Biochemist: The target is a DUF5667 domain-containing protein from Nitrososphaerota.

Target sequence: MIITKRAWTVYIAIILAPTAIYDLKNGYAQNGYTHENETNQTEVKSNKYVEYLQNTRNLLNQSLAEYKNANFTGAEELAITAYLDNFEYVEHQIEKNGSHSLVEDIEHMMREKLRDMIKEKASQTDVYLHINATDAKLVEAINLVNGTK

Starting minibinder: SLEFLKKLKEILKKRFFPLKSLMKYLQKQIDKFADQPDSPEGIAYRKQYEEAHAQFRAAMFLISRVERAIAALEA

Modelled complex:
Amino acid sequence: MIITKRAWTVYIAIILAPTAIYDLKNGYAQNGYTHENETNQTEVKSNKYVEYLQNTRNLLNQSLAEYKNANFTGAEELAITAYLDNFEYVEHQIEKNGSHSLVEDIEHMMREKLRDMIKEKASQTDVYLHINATDAKLVEAINLVNGTK
Amino acid sequence: SLEFLKKLKEILKKRFFPLKSLMKYLQKQIDKFADQPDSPEGIAYRKQYEEAHAQFRAAMFLISRVERAIAALEA
């Protein structure tokens, strides 16, 4: 009997790391759902995705500021934080609202291309233009998730 | 050493991609229980997602720092 394959996909995810109820507090306060899924919770979820996307935009602008100050490590780590702690939480919602390619574009531009540009010390003008292009796609994502759910 | 760091980078990347796939799977499961967030399944999937995300986050920051250390040694 081979359980290891099934354990790989599901049970390995059970190991560890902590922060159990972060999204539950925002969209699913335990008391709120016993209260018939109040309308405010639905609007908070929609605003939550817009908030994540606005945070992503703000962190990318901070990444540019650090880049201009020659803090290349800080600039890269801000870009990673923008992706991991903000945009990643919105990816599936953008896909549900019909844009697989928008998710792939933003992932590539932020997670791969921007980091490469910082490591290669591309000109400040090139980094600025790239962050602006990424920002425009984030605005598209905001429009996709705003008011649709 | 440089060789150690390159090996560590490959090990971390081997853990990184399965975690992303797992997170995508878990998001789909969470969606199935969006109307039943208090269900045991909904609670369990959200917990599993946050655990996988924390590991994914740690792996990505480690990979980035290993990449910078490799670049410094090759300069």

Structural biologist: Every structure and binding outcome here is a computer prediction, with nothing measured.

Biochemist: If we make Q27T/D38F/E51F/M60F in the binder, do we lose predicted affinity?

Structural biologist: Yes, it falls. M60, on the binder's second helix, nestles against the target's I80, Y83, L84, R111 and R115. The stiffer phenylalanine loses Y83, and the binder shifts. T27 keeps the contact with target H92, F51 reaches target Y22, and F38, in the loop, makes no lasting contact. No single change can be blamed.

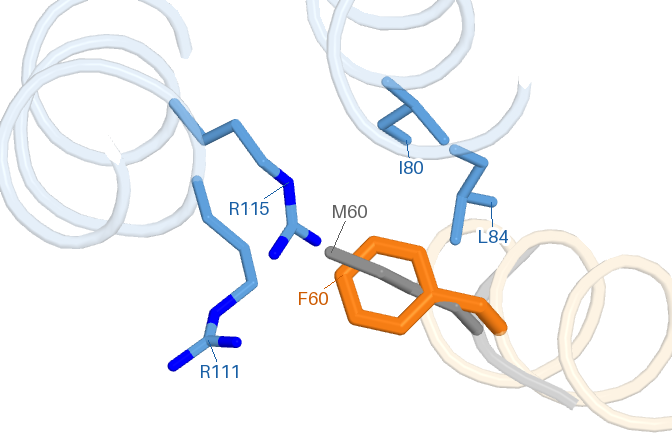
M60F overlaid near target I80, L84, R111 and R115, with the old side chain gray, the new one orange and target residues blue. In every panel, a dashed line is a polar contact in that particular model; the text counts only contacts that most of the models share.

Biochemist: Is K20F/P37I/A54L/E67L predicted to bind more strongly than the baseline, our best design so far?

Structural biologist: No, far more weakly, with no reliable placement. K20, on the first helix, pairs with the target's acidic E88, E91 and E107, while E67 pairs with its R115 and K119. Hydrophobic replacements cannot form those salt bridges, which probably matters more than changing P37 and A54, neither of which holds the target.

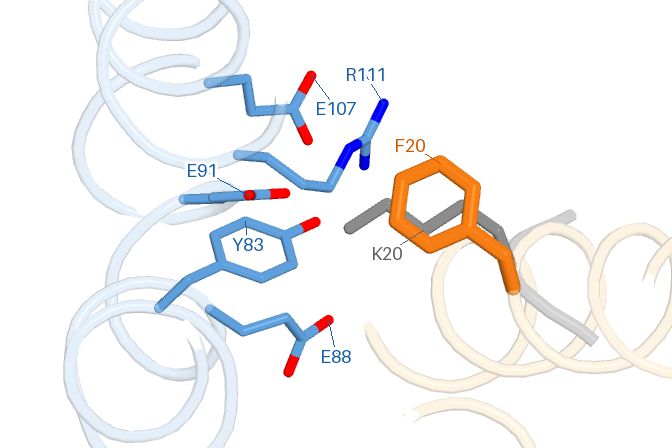
K20F laid onto the baseline pose, near target E88, E91 and E107.

Biochemist: After F56W/M60Q, does the modelled binder attach better?

Structural biologist: No, much less well, and its position becomes uncertain. F56 and M60 both cover the target's Y83 and L84. Tryptophan adds bulk and glutamine brings a polar amide, and either could spoil that hydrophobic fit.

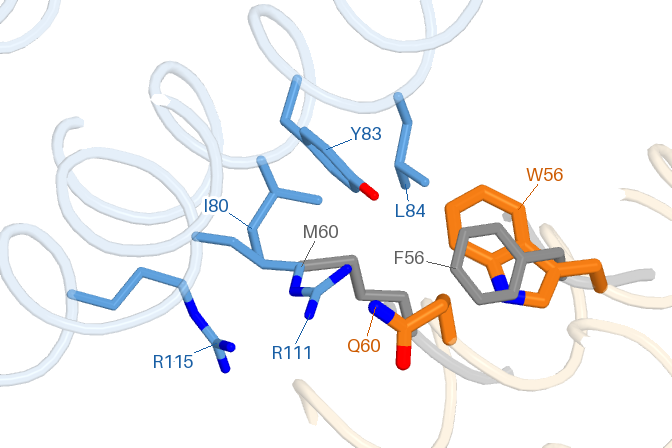
F56W/M60Q laid onto the baseline pose, near target I80, Y83 and L84.

Biochemist: Does F61W cost us predicted affinity?

Structural biologist: No, we gain a great deal. Tryptophan lies against the same target residues as phenylalanine, E77, I80 and L84, and its larger ring plausibly covers them more fully. The binder resettles, bringing its F16 against target R111 and its H53 into a hydrogen bond with E88, though some contacts go, including D31's salt bridge to target K96. This becomes the baseline.

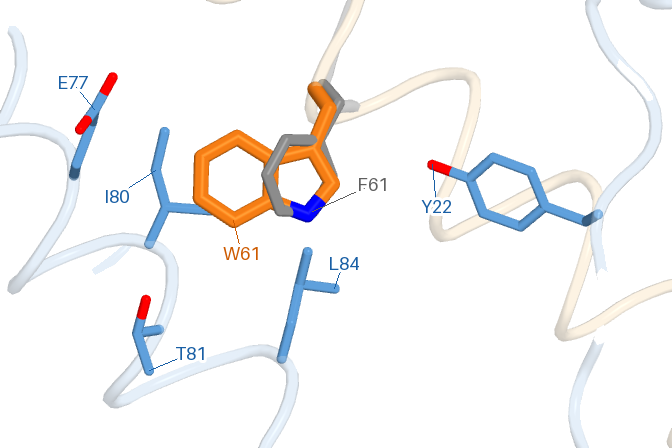
F61W overlaid near target E77, I80 and L84.

Biochemist: Is E50Q/E67M a stronger binder in the prediction?

Structural biologist: No, far weaker, with no convincing pose. In this baseline E50 has no lasting contact, so suspicion falls on E67. Methionine could still lean against the target's K119, but cannot pair with its charge or that of R115.

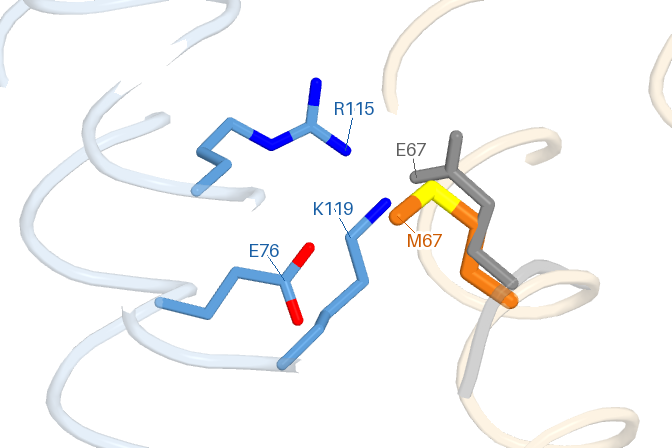
E67M laid onto the baseline pose, near target E76, R115 and K119.

Biochemist: With M60A/R68E, is the binder expected to attach better?

Structural biologist: No, far less well, and it finds no dependable position. Alanine removes most of the side chain covering the target's I80, Y83 and L84. R68 rests on target T73 and pairs with E77, where glutamate would face a like charge. Either change could be responsible.

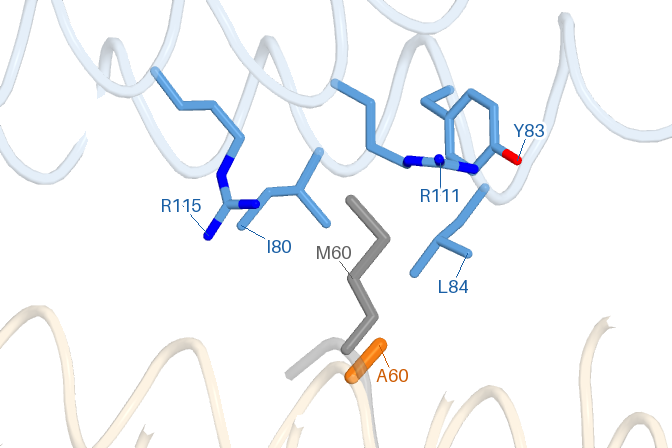
M60A laid onto the baseline pose, near target I80, Y83, L84, R111 and R115.

Biochemist: If we make S1G/K28N/E50P/S64A, does computed affinity fall?

Structural biologist: No, it rises. G1 stays clear of the target, N28 and P50 newly graze its H92 and Y33 respectively, and A64, like serine, just brushes E76, I80 and R115. The binder shifts and regains its D31 salt bridge to target K96. These small differences don't reveal which change helps, and all four carry forward.

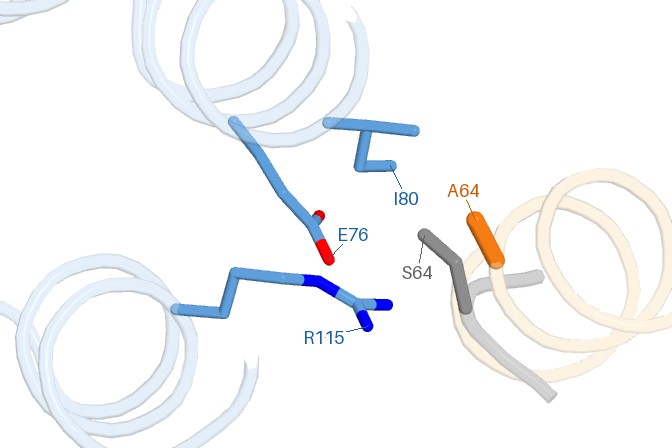
S64A beside target E76, I80 and R115.

Biochemist: Is M60Y predicted to be stronger than that baseline?

Structural biologist: No, weaker. Tyrosine keeps methionine's target neighbors and even adds a hydrogen bond to R115. But the binder moves, and its W61 loses touch with target E77. I infer that a flexible side chain fits here better than a rigid ring, despite the extra bond.

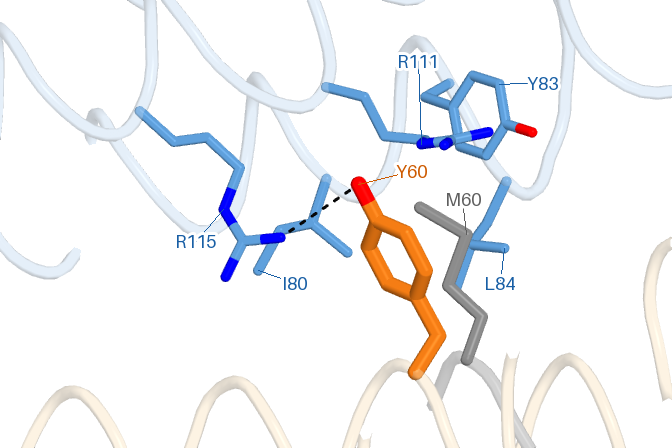
M60Y among target I80, Y83, L84, R111 and R115.

Biochemist: After Q27N, does the modelled binder attach better?

Structural biologist: No, about as before. The shorter amide on the first helix still rests against target H92. Elsewhere contacts are traded: binder H53 gains hydrogen bonds to target L84 and Y89, while binder K24 loses its salt bridge to E95. The baseline keeps Q27.

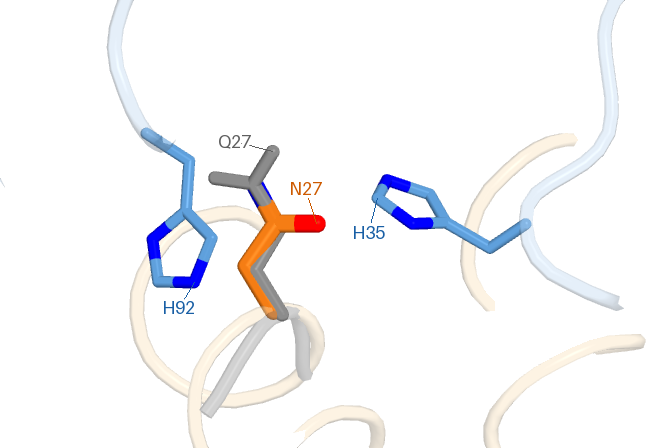
Q27N overlaid near target H35 and H92.

Biochemist: Do we lose predicted affinity with P18A/L62G?

Structural biologist: No, we gain it. P18 only grazes target W8, L62 leans on target L24, and neither replacement keeps a contact. The binder shifts, bringing its M23 against target E88, while its R68 loses a salt bridge to E76. Removing proline may regularize the first helix, but the contacts don't explain the gain. Both changes join the baseline.

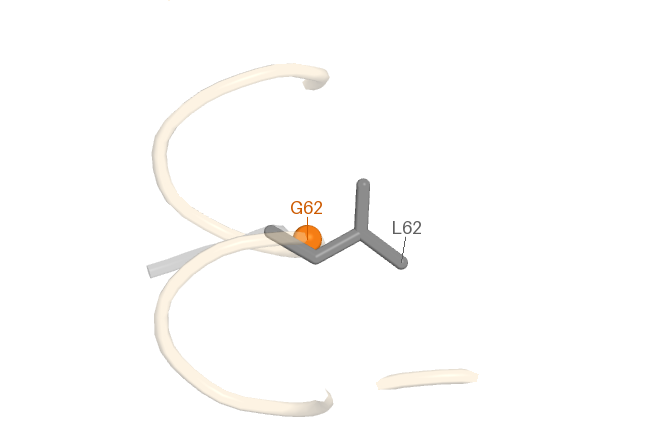
L62G overlaid, with no target residue near enough to draw.

Biochemist: Is D31N/Q55R expected to be a stronger binder?

Structural biologist: No, much weaker. D31 hydrogen-bonds to target H92 and forms a salt bridge with K96, and neutral asparagine keeps neither. Q55 only brushes target L16, whereas arginine reaches T19 and bonds to the backbone of I15. The binder shifts, and its K20 loses target E88. The new contacts apparently cannot make up for the lost charge pairs.

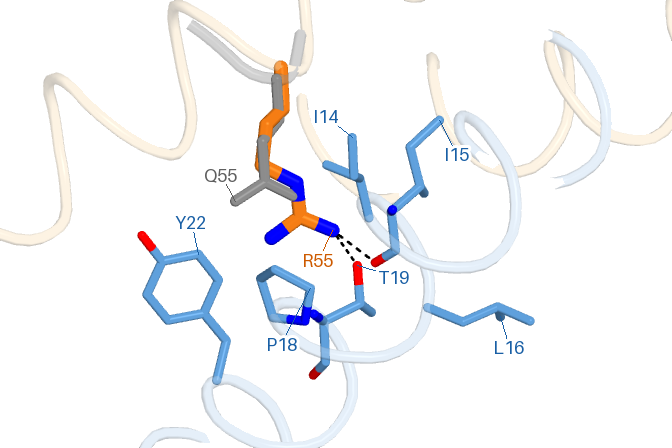
Q55R overlaid near target I15, L16 and T19.

Biochemist: With R15F/Y49E/Q55F/M60W, does the binder attach better in the model?

Structural biologist: No, far less well. F15 and F55 both lose touch with target L16. E49 gives up tyrosine's hydrogen bond to target E88 for one to Y89, and places an acid near an acidic surface. W60 loses target Y83, as phenylalanine did. Binder K20 also loses E88, so there are several possible causes.

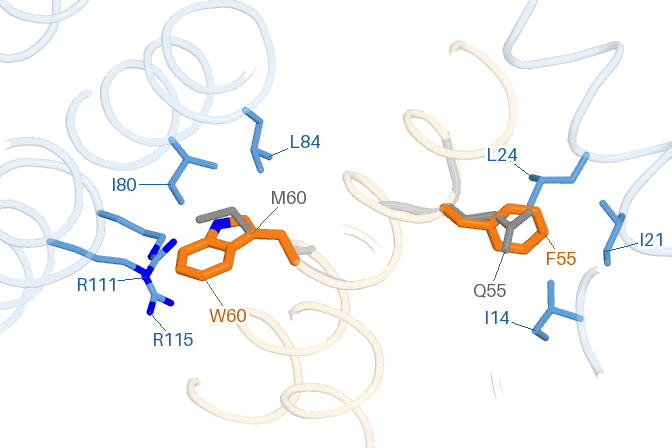
M60W and Q55F overlaid, with target residues including I80, L84, R111 and R115.

Biochemist: If we make K20F/A54F, do we lose predicted affinity?

Structural biologist: Yes, heavily, and no trustworthy pose remains. A54 has no lasting contact, although a ring there might crowd its surroundings. The likelier cause is again removing the lysine that sits among the target's E88, E91 and E107.

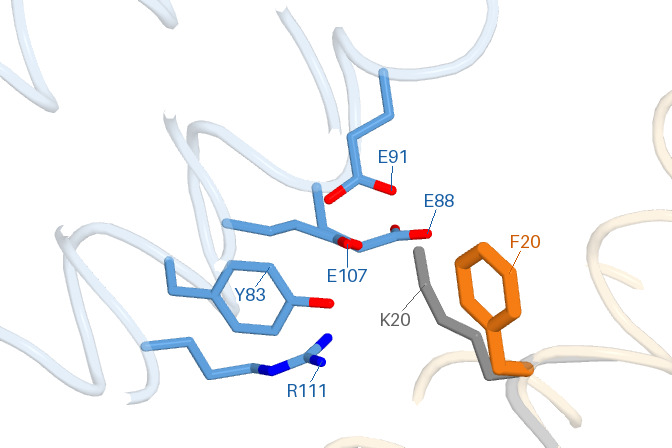
K20F laid onto the baseline pose, near target Y83, E88, E91 and E107.

Biochemist: Is A58I/E67Y computed to be stronger than the baseline?

Structural biologist: No, far weaker. I58 gains only a glancing contact with target Y22. Y67 lies against target K119, but the salt bridges to K119 and R115 are gone, and binder D31 loses K96 as the pose moves. Glutamate's attraction to the basic pair seems to outweigh its repulsion from nearby target E76.

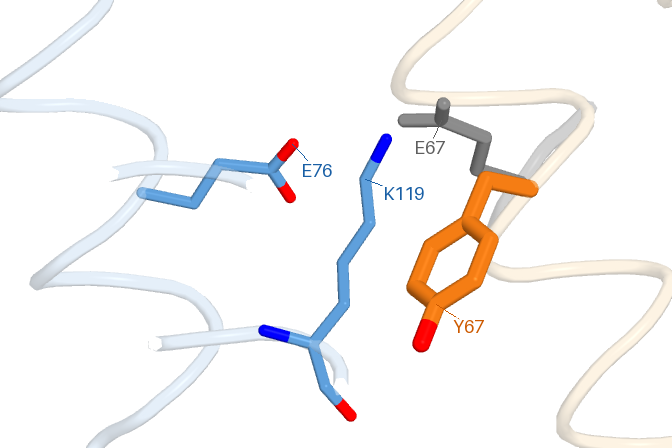
E67Y overlaid near target E76 and K119.

Biochemist: After R57Y, is the binder predicted to attach better?

Structural biologist: No, much less well, with no reliable placement. R57, on the second helix, lies along the target's Y28 and L84 and forms a salt bridge with D85. Tyrosine offers surface for packing but no positive charge. This lone change shows that the predicted interface depends on the arginine.

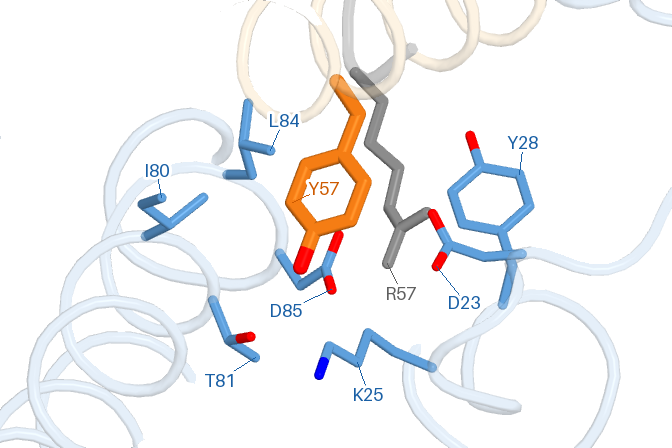
R57Y laid onto the baseline pose, near target Y28, L84 and D85.

Biochemist: Does L8R/R57E lower the expected affinity?

Structural biologist: Yes, sharply, and again the pose is uncertain. L8 makes no lasting target contact, though arginine there might disturb the binder's own fold. E57 would put a negative charge beside target D85, turning attraction into repulsion, which fits the tyrosine result.

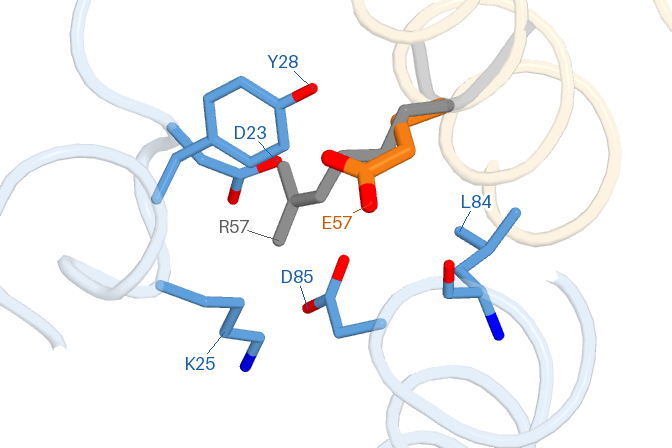
R57E laid onto the baseline pose, near target Y28, L84 and D85.

Biochemist: Which design comes out best overall?

Structural biologist: The one carrying S1G/P18A/K28N/E50P/F61W/L62G/S64A, which has a confidently modelled interface and is predicted to bind far better than the start.

Final sequence: GLEFLKKLKEILKKRFFALKSLMKYLQNQIDKFADQPDSPEGIAYRKQYPEAHAQFRAAMWGIARVERAIAALEA

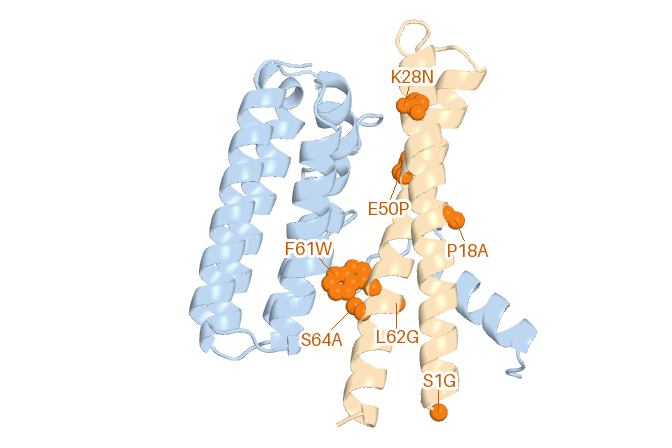
The final complex, with the target pale blue, the binder pale orange and side chains that differ from the start as orange spheres.

Biochemist: What does this target want from a binder?

Structural biologist: The predictions favor hydrophobic cover for its I80, Y83 and L84, supplied by binder F56, a flexible methionine at 60 and a large tryptophan at 61. F61W is the only gain traceable to a single change. Binder Y49 and H53 add hydrogen bonds and packing around target E88 and Y89.

Around that center they favor matched charges. On the binder, that means positive R57 for target D85, K20 for E88, E91 and E107, and R68 for E77, with negative E67 for R115 and K119, and D31 for K96. Only R57 is changed on its own, so the other pairings are less certain. Position 27 accepts either amide.

The predictions argue against neutralizing or reversing those charges, and against aromatic, tiny or polar replacements at 60, though only tyrosine is tested there alone. An added contact is no improvement if the rest of the interface fits less well.